Scientist: The target is a PRD domain-containing protein from Clostridium, possibly a single domain of it: METKETAFIVDKFFLTLKEEFNINLSAKPDNRYKLILYVAPMINRLKYMHCIPNSIDKKIIETYKTEFKMAIELKYIIKEKLKLDIKMIDLAYIAMHLVSMCGLWKYKFNTIIVCDYDESILSFIKDKIKDCFGEKLKITRFYDYQEFMYEEKEKLKEVELIITTSTIADITDIPFIRINPEIEQNDLDMIKEYLDTYKRR

The starting nanobody, numbered sequentially like the target, is: QVKLEESGGGLVQAGGSLRLSCAASGSTSSIVLSGWFRQAPGKEREFVADISSDSGHTYYADSVKGRFTIYRDNYKNTVYLQMNSLKPEDTAVYYCNAFDLDTVEDYWGQGTQVTVSS

The two are predicted to dock like this:
């Protein structure tokens, strides 16, 4: 549900972030719509209130400290305009939305795949990894083991992550995650955990 | 860790003024929000005012707006609550609160009594 109040609050918030943090979120119109979609239901919850089960995930706040500082500005806007108190859990979720919207450096891990299986298996791996992690990594090239072993180091200098079906520990210093060609849930969990725990700079 | 120490409470006649102080010590560089709450006998603790460390934005409960002023001295790591035009309804124990971003914890002082006589 969108109201004139919610739209005004989000527009004021984006202006405050531009002035205080030099971040221009309104440059992408989708950011406004996405934030309104979260903020409007949040305002409704705050009005009816009392019954939000509250378990603050401290890891969210620890991971997104800068974005949490930005989210605090929305707290004051909503208090002033609506006399409602944003809860810490909602500030943490606002911070997570800001991480996505800020797009600072538009960071995606430069990733290659090393795969010794045939093209149908490689295609399956490529599609699955792109479907699951395409927002957090960019697959720039595919190698079999021989191609990777003989590749020039200069062409690999910007590679930040290798997803591999082969053991490559002895031939590279680039971080890698070994997966099964069938891509089991544990493989996906390992990749997700790696991408989620990497510190943003 | 953060330790908060309140001072400045006491007995005052209605219409009078008091200034509460909250001195923070320890690892204070990560405090992003500071504020005051109060609790009257038999009632729940209620929000009074807060201030953002980064922007200096302040907010006040309706019951104190225009009478109370929160402000910060970053050099002393101290947050003040100037309370003017005090009413008997302002009688309560006043608690200083700070939120630390590094530990993700709220810290509380032990409270200071404010009593406003009619």
């Amino acid at each position: 549900m969108e109201t004139k109040e919610t739209a005004f609050i989000v527009d004021k918030f984006f202006l405050t972030l531009k002035e205080e943090f030099n971040i221009n979120l309104s440059a992408k119109p989708d950011n406004r719509y996405k934030l309104i979609l979260y903020v409007a239901p949040m305002i409704n919850r705050l009005k009816y209130m009392h019954c939000i089960p509250n378990s603050i995930d401290k890891k969210i706040i620890e991971t997104y400290k800068t974005e949490f500082k930005m989210a605090i500005e929305l707290k004051y806007i909503i208090k002033e305009k609506l006399k409602l108190d944003i809860k810490m859990i909602d500030l943490a979720y606002i911070a997570m939305h800001l991480v996505s919207m800020c797009g600072l450096w538009k960071y995606k891990f430069n990733t290659i795949i090393v795969c010794d299986y045939d093209e149908s298996i490689l295609s399956f791996i490529k599609d699955k990894i792109k479907d699951c992690f395409g927002e957090k990594l960019k697959i720039t090239r595919f190698y079999d083991y021989q191609e990777f072993m003989y590749e020039e180091k200069e062409k690999l200098k910007e590679v930040e992550l290798i997803i591999t079906t082969s053991t490559i520990a002895d031939i590279t210093d680039i971080p890698f995650i070994r997966i099964n060609p069938e891509i089991e849930q544990n493989d996906l969990d390992m990749i997700k955990e790696y991408l989620d725990t990497y510190k943003r700079r | 860790q953060v330790k908060l120490e309140e001072s400045g409470g006491g007995l005052v006649q209605a219409g009078g003024s008091l200034r509460l102080s909250c001195a923070a010590s320890g690892s204070t560089s990560s405090i992003v929000l500071s504020g005051w709450f109060r609790q009257a006998p038999g009632k729940e603790r209620e929000f009074v005012a807060d201030i953002s460390s980064d922007s200096g934005h302040t907010y006040y409960a309706d019951s104190v707006k225009g009478r109370f002023t929160i402000y910060r001295d970053n050099y002393k790591n101290t947050v003040y609550l100037q309370m003017n035009s005090l009413k008997p309804e302002d009688t309560a124990v006043y608690y200083c609160n700070a939120f630390d971003l590094d530990t993700v914890e709220d810290y509380w002082g032990q409270g200071t009594q404010v009593t406003v006589s009619s």

Colleague: All structures and effects here come from computation, with none measured experimentally.

Scientist: The first trial swaps F to G at position 99, in the binder's CDR3. What happens?

Colleague: It is predicted to strengthen binding, and becomes the running best. F99 lay against target F68 and M88, whereas glycine only grazes M88. The pose shifts, bringing binder V32, F37 and F47 against target M88, D85 and K79, respectively. In exchange, binder V32 leaves K69, L33 leaves Y76, and D50 loses its salt bridge to K75. Removing the ring may let the nanobody settle more comfortably.

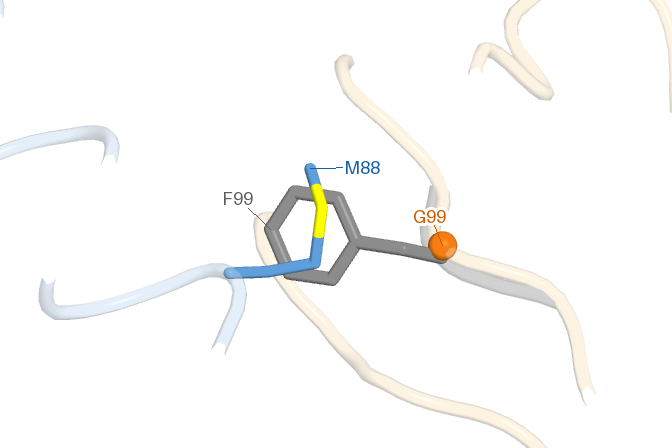
F to G at position 99 near target M88, with the old binder laid onto the new pose; old side chains are gray, new ones orange and target residues blue. These views use one predicted model apiece and draw its polar contacts as dashes; some don't hold up in repeat predictions, and the text doesn't count them.

Scientist: What about I to H at position 51 in CDR2, with L to I at 101 and V to T at 104 in CDR3?

Colleague: Predicted binding is essentially unchanged, so these are left behind. H51 brushes target Y76, where isoleucine had no steady contact. I101 keeps target K65 and F68 but trades I61 for K69. T104 retains valine's contacts with target I61, M88 and I89 and adds F68, but lacks its backbone hydrogen bond to N54. Binder T103 also loses its bond to N54, and V32 leaves M88. Gains and losses may cancel.

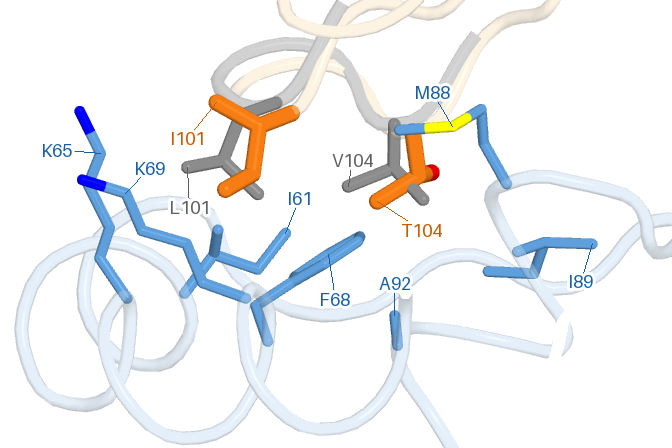
V to T at position 104 and L to I at 101, with target I61, K65, F68, K69, M88 and I89.

Scientist: And G to P at position 99 with T to R at 103, both in CDR3?

Colleague: The modelled interaction gets much weaker. G99 was grazing target M88 and T103 made a backbone hydrogen bond to target N54, but the variant has no reliable pose. Proline could restrict the loop, or arginine could be repelled by this lysine-rich surface; their effects can't be separated.

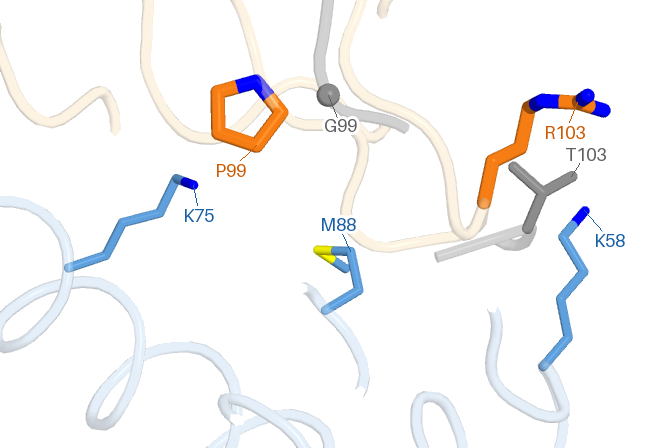
T to R at position 103 and G to P at 99, with target K58, K75 and M88.

Scientist: How does Y to Q at position 59 in CDR2 fare, alongside E to V at 105 in CDR3?

Colleague: Together they are predicted to diminish binding sharply, leaving the pose uncertain. Y59 rested on target Y76, K79 and E80 and hydrogen-bonded to the E80 backbone, while E105 only skimmed target N54 and M88. Losing tyrosine's broad ring is the likelier cause, though that is an inference.

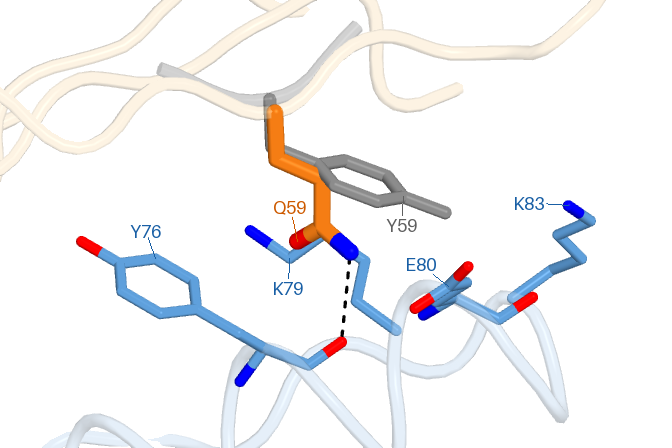
Y to Q at position 59, with target Y76, K79, E80 and K83.

Scientist: What does L to F at position 101 do alone?

Colleague: That swap is predicted to weaken binding. Phenylalanine keeps leucine's contacts with target I61, K65 and F68 and reaches E62 too. Elsewhere, however, binder V32 comes off target M88, and framework D62 loses its salt bridge to target K83. The rigid ring may fit locally at the expense of the wider interface.

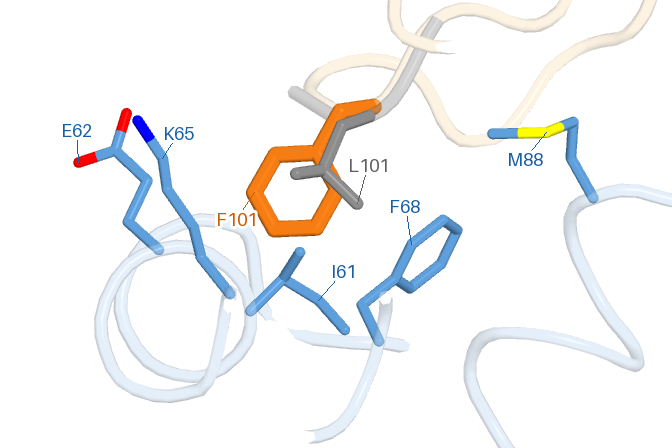
L to F at position 101, with target I61, E62, K65, F68 and M88.

Scientist: Suppose we combine L to F at position 33 in CDR1 with G to S at 99 and D to P at 102 in CDR3.

Colleague: Then the modelled interaction gets far weaker, and the binder can't be placed with confidence. L33 sat against target I72 and K75, while G99 and D102 lightly touched target M88 and K58, respectively. Added bulk at 33 or 99 might crowd the interface, or proline might distort the loop.

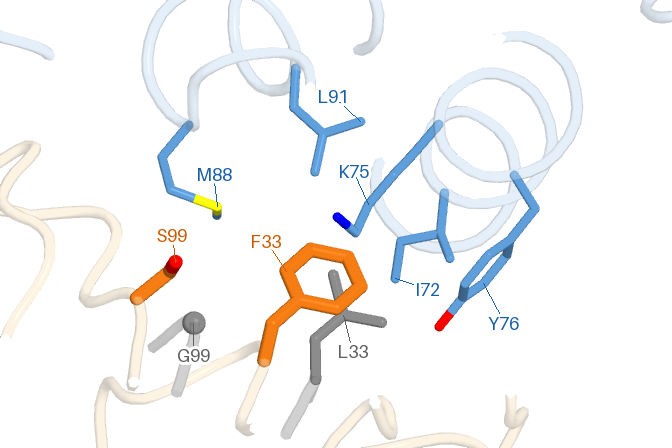
L to F at position 33 and G to S at 99, with target I72, K75, Y76, M88 and L91.

Scientist: Next comes L to I at position 33, plus D to A at 50 and Y to L at 59 in CDR2.

Colleague: This set is predicted to weaken binding greatly, with no dependable pose. Besides altering L33 and Y59, it removes D50, which lay against target Y76, hydrogen-bonded to it and formed a salt bridge with K79. Alanine would relieve D50's repulsion from target D85, but can make neither polar bond. Stripping polar partners from around Y76 plausibly contributes.

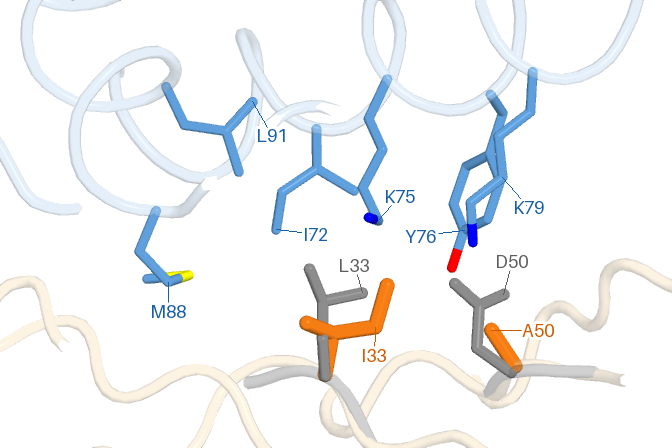
L to I at position 33 and D to A at 50, laid onto the earlier design's pose, with target I72, K75, Y76 and K79.

Scientist: What comes of D to L at position 100 and D to E at 106, both in CDR3?

Colleague: The pair is predicted to diminish binding. Position 100 just grazes target M88 either way. E106 still touches M88 but lacks aspartate's hydrogen bond to its backbone. Binder S52 gains a backbone bond to target Y76 and V104 reaches A92, while F37 leaves D85 and T103 loses N54. The longer acid may sit less well, though it isn't isolated here.

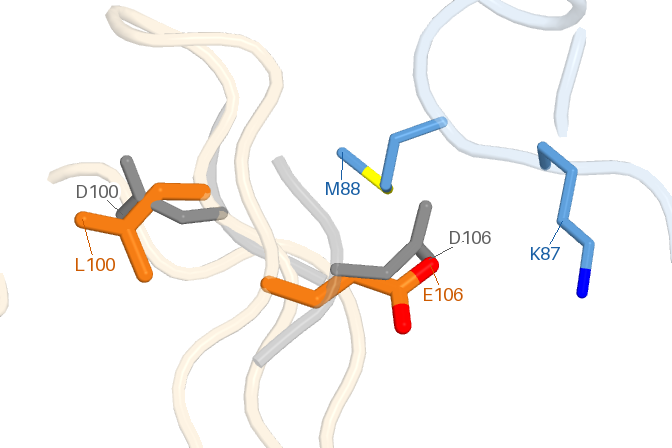
D to E at position 106 and D to L at 100, with target K87 and M88.

Scientist: And L to P at position 33, with D to S at 100?

Colleague: Predicted binding weakens drastically, and no convincing pose emerges. D100 had little contact beyond brushing target M88, whereas L33 leaned on target I72 and K75. Proline could remove that packing and bend CDR1, but every swap at 33 so far has had company, so its role is unproven.

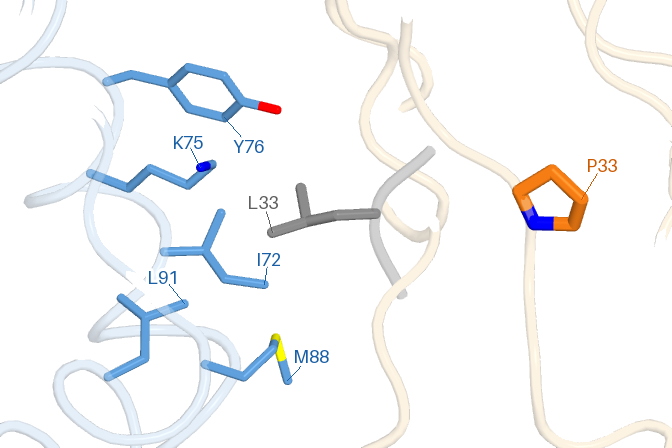
L to P at position 33, laid onto the earlier design's pose, with target I72, K75 and Y76.

Scientist: How about D to L at position 54 in CDR2, and V to F at 104?

Colleague: The modelled interaction gets weaker, and the pose becomes doubtful. Binder D54 formed a salt bridge with target K69, which leucine cannot do. V104 nestled among target I61, M88 and I89, with a backbone bond to N54. That hydrophobic patch accommodates valine and threonine, but a ring may be too large. Either swap could be responsible.

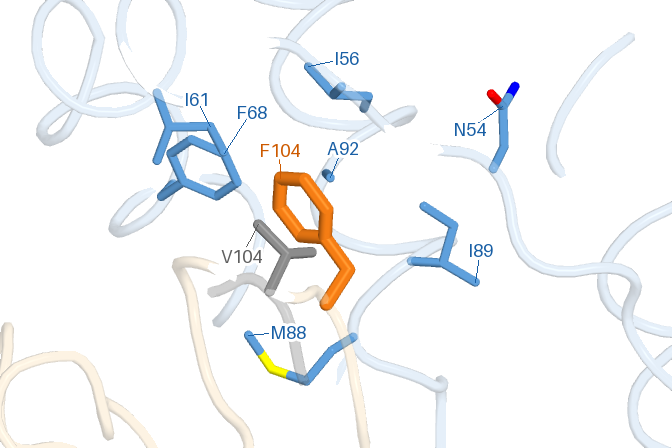
V to F at position 104, with target N54, I56, I61, F68, M88, I89 and A92.

Scientist: Take S to L at position 52 and H to K at 57 in CDR2, with D to S at 100.

Colleague: These are predicted to boost binding, and all three enter the running best. S52 hardly reached target Y76, whereas leucine lies against target I72. K57 gives up histidine's packing on Y76 and just brushes E73, while S100 still grazes M88. Binder D50 and D62 lose their salt bridges to target K79 and K83. Pairing leucine with hydrophobic I72 could outweigh that, but no swap can be credited alone. S100 is evidently tolerated here, adding to the suspicion of proline at 33.

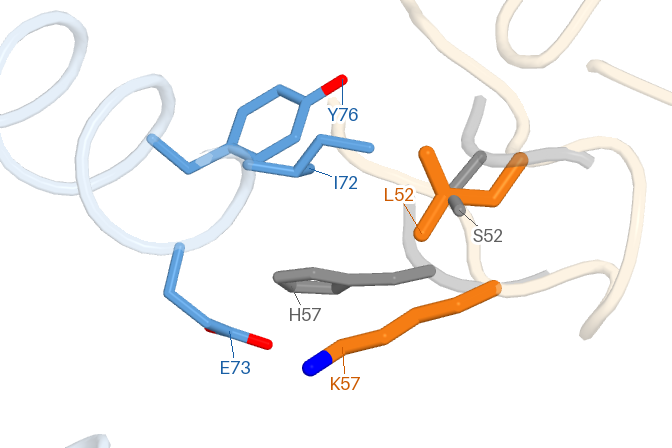
H to K at position 57 and S to L at 52, with target I72, E73 and Y76.

Scientist: What follows from D to S at position 54 and T to P at 103?

Colleague: They are predicted to weaken binding. Serine only skims target K69, losing aspartate's salt bridge. P103 has no steady contact, so threonine's backbone bond to target N54 goes, and binder L101 also leaves target K65. Both trials replacing the acid at 54 suggest that its charge helps, though each also changes CDR3.

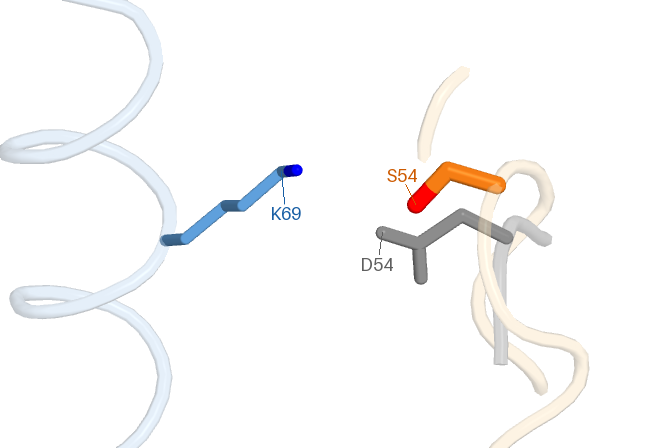
D to S at position 54, with target K69.

Scientist: What about D to E at position 106 by itself?

Colleague: The modelled interaction gets weaker. Like aspartate, glutamate touches target K87 and M88, and this time keeps the hydrogen bond to the M88 backbone. But its charge comes close to target D85, and binder V104 loses its backbone bond to N54. Both glutamate variants lose a bond to N54, suggesting that the extra length disturbs how CDR3 sits.

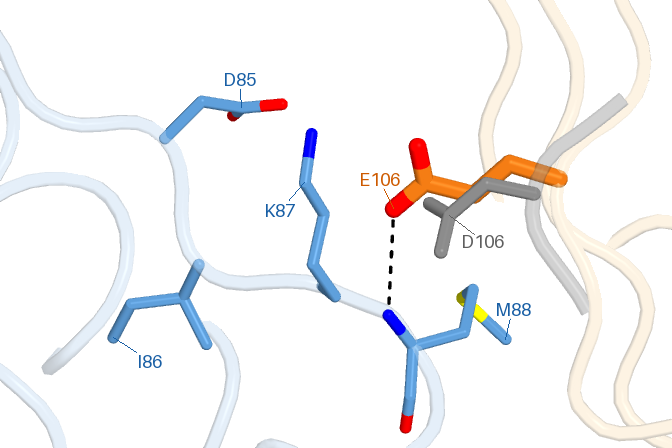
D to E at position 106, with target D85, I86, K87 and M88.

Scientist: Now consider D to T at position 50, L to I at 101 and T to V at 103.

Colleague: That combination is predicted to diminish binding severely, with no trustworthy pose. D50 was hydrogen-bonded to target Y76, L101 lay on target I61, K65 and F68, and T103 bonded to target N54 through the backbone. Valine could in principle keep a backbone bond, and I101 was tolerated earlier, so I suspect position 50 without being able to isolate it.

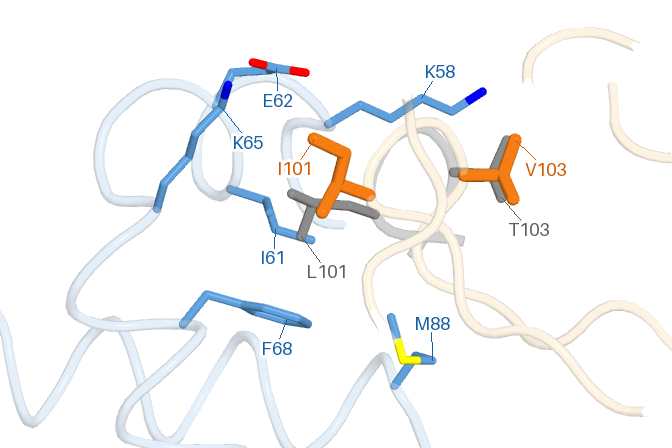
L to I at position 101 and T to V at 103, with target K58, I61, E62, K65, F68 and M88.

Scientist: And D to Y at both positions 50 and 106?

Colleague: The modelled interaction becomes much weaker, and the binder's placement is unresolved. The aspartates hydrogen-bonded to target Y76 and the M88 backbone, respectively. Tyrosine is far bulkier and uncharged, so it probably can't reproduce those close polar fits.

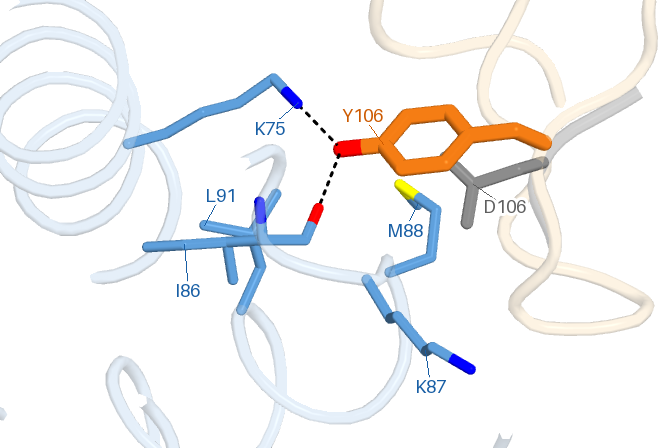
D to Y at position 106, with target K75, I86, K87, M88 and L91.

Scientist: What does L to I at position 101 do without other swaps?

Colleague: It leaves predicted binding about level, so the running best keeps leucine. Isoleucine holds target I61 and F68 but lets go of K65. Meanwhile binder L52 picks up target Y76, and D62 regains its salt bridge to K83. These similarly sized hydrophobic side chains seem interchangeable here.

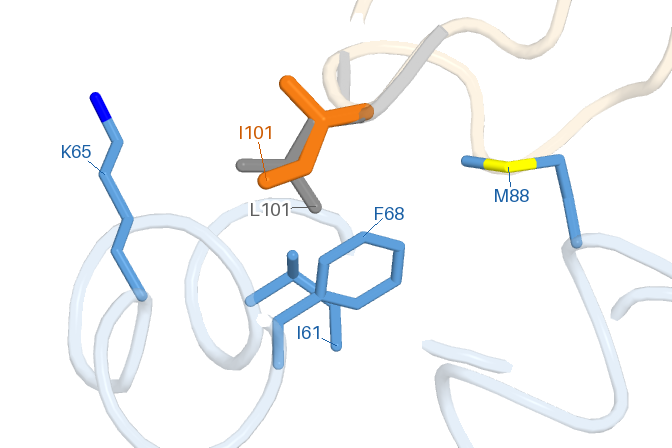
L to I at position 101, with target I61, K65, F68 and M88.

Scientist: How about L to K at position 101, with D to S at 102?

Colleague: This pair is predicted to strengthen binding, and joins the running best. Lysine gives up target K65 and F68, but stays against I61 and forms a salt bridge with E62. S102 loses aspartate's salt bridge to target K58, yet also sheds its repulsion from E62. Binder V32 gains target F68, and D50 recovers its salt bridge to K79, though it nears the like-charged D85. Better charge matching around E62 is a plausible explanation, with the credit undivided between the swaps.

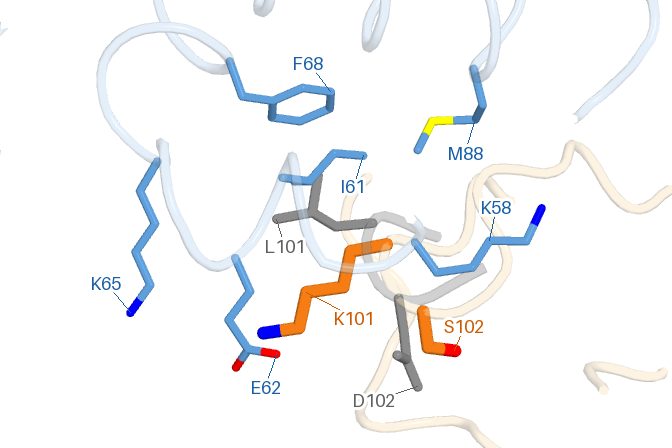
L to K at position 101 and D to S at 102, with target K58, I61, E62, K65, F68 and M88.

Scientist: Which design is best overall?

Colleague: That one, carrying L52, K57, G99, S100, K101 and S102. It has a confidently modelled interface and is predicted to bind far more strongly than the start: QVKLEESGGGLVQAGGSLRLSCAASGSTSSIVLSGWFRQAPGKEREFVADILSDSGKTYYADSVKGRFTIYRDNYKNTVYLQMNSLKPEDTAVYYCNAGSKSTVEDYWGQGTQVTVSS

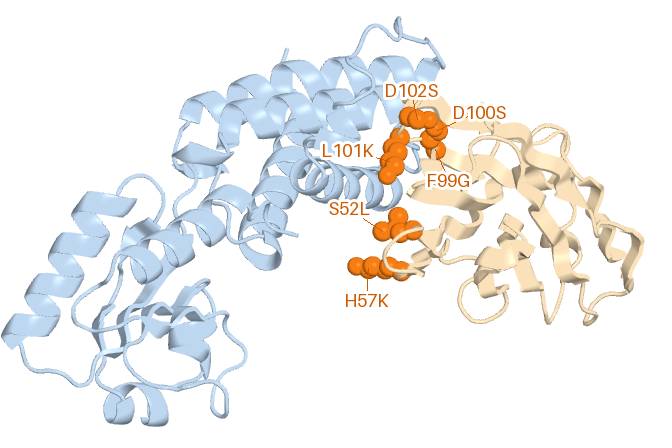
The final complex, with the target pale blue, the binder pale orange and side chains that differ from the start as orange spheres.

Scientist: So what does this target want from a binder?

Colleague: The predictions favor compact hydrophobic contacts bordered by matched charges. In CDR3, that means glycine at 99, valine at 104 against target I56, I61, M88 and I89, and a short acid at 106 bonding to the M88 backbone. Binder 103 and 104 should keep their backbone bonds to target N54. Lysine at 101, paired with serine at 102, suits target E62.

Elsewhere, the favored design puts V32 on target F68 and M88, L52 on I72, and Y59 on Y76, with framework F37 and F47 against D85 and K79. Acids at 50 and 54 meet target K79 and K69, and D50 also hydrogen-bonds to Y76.

The clearest things to avoid are phenylalanine at 99 or 101 and glutamate at 106. With less certainty, because the swaps came in groups, the predictions also disfavor loop prolines, a ring at 104, and replacing binder L33, D50, D54 or Y59.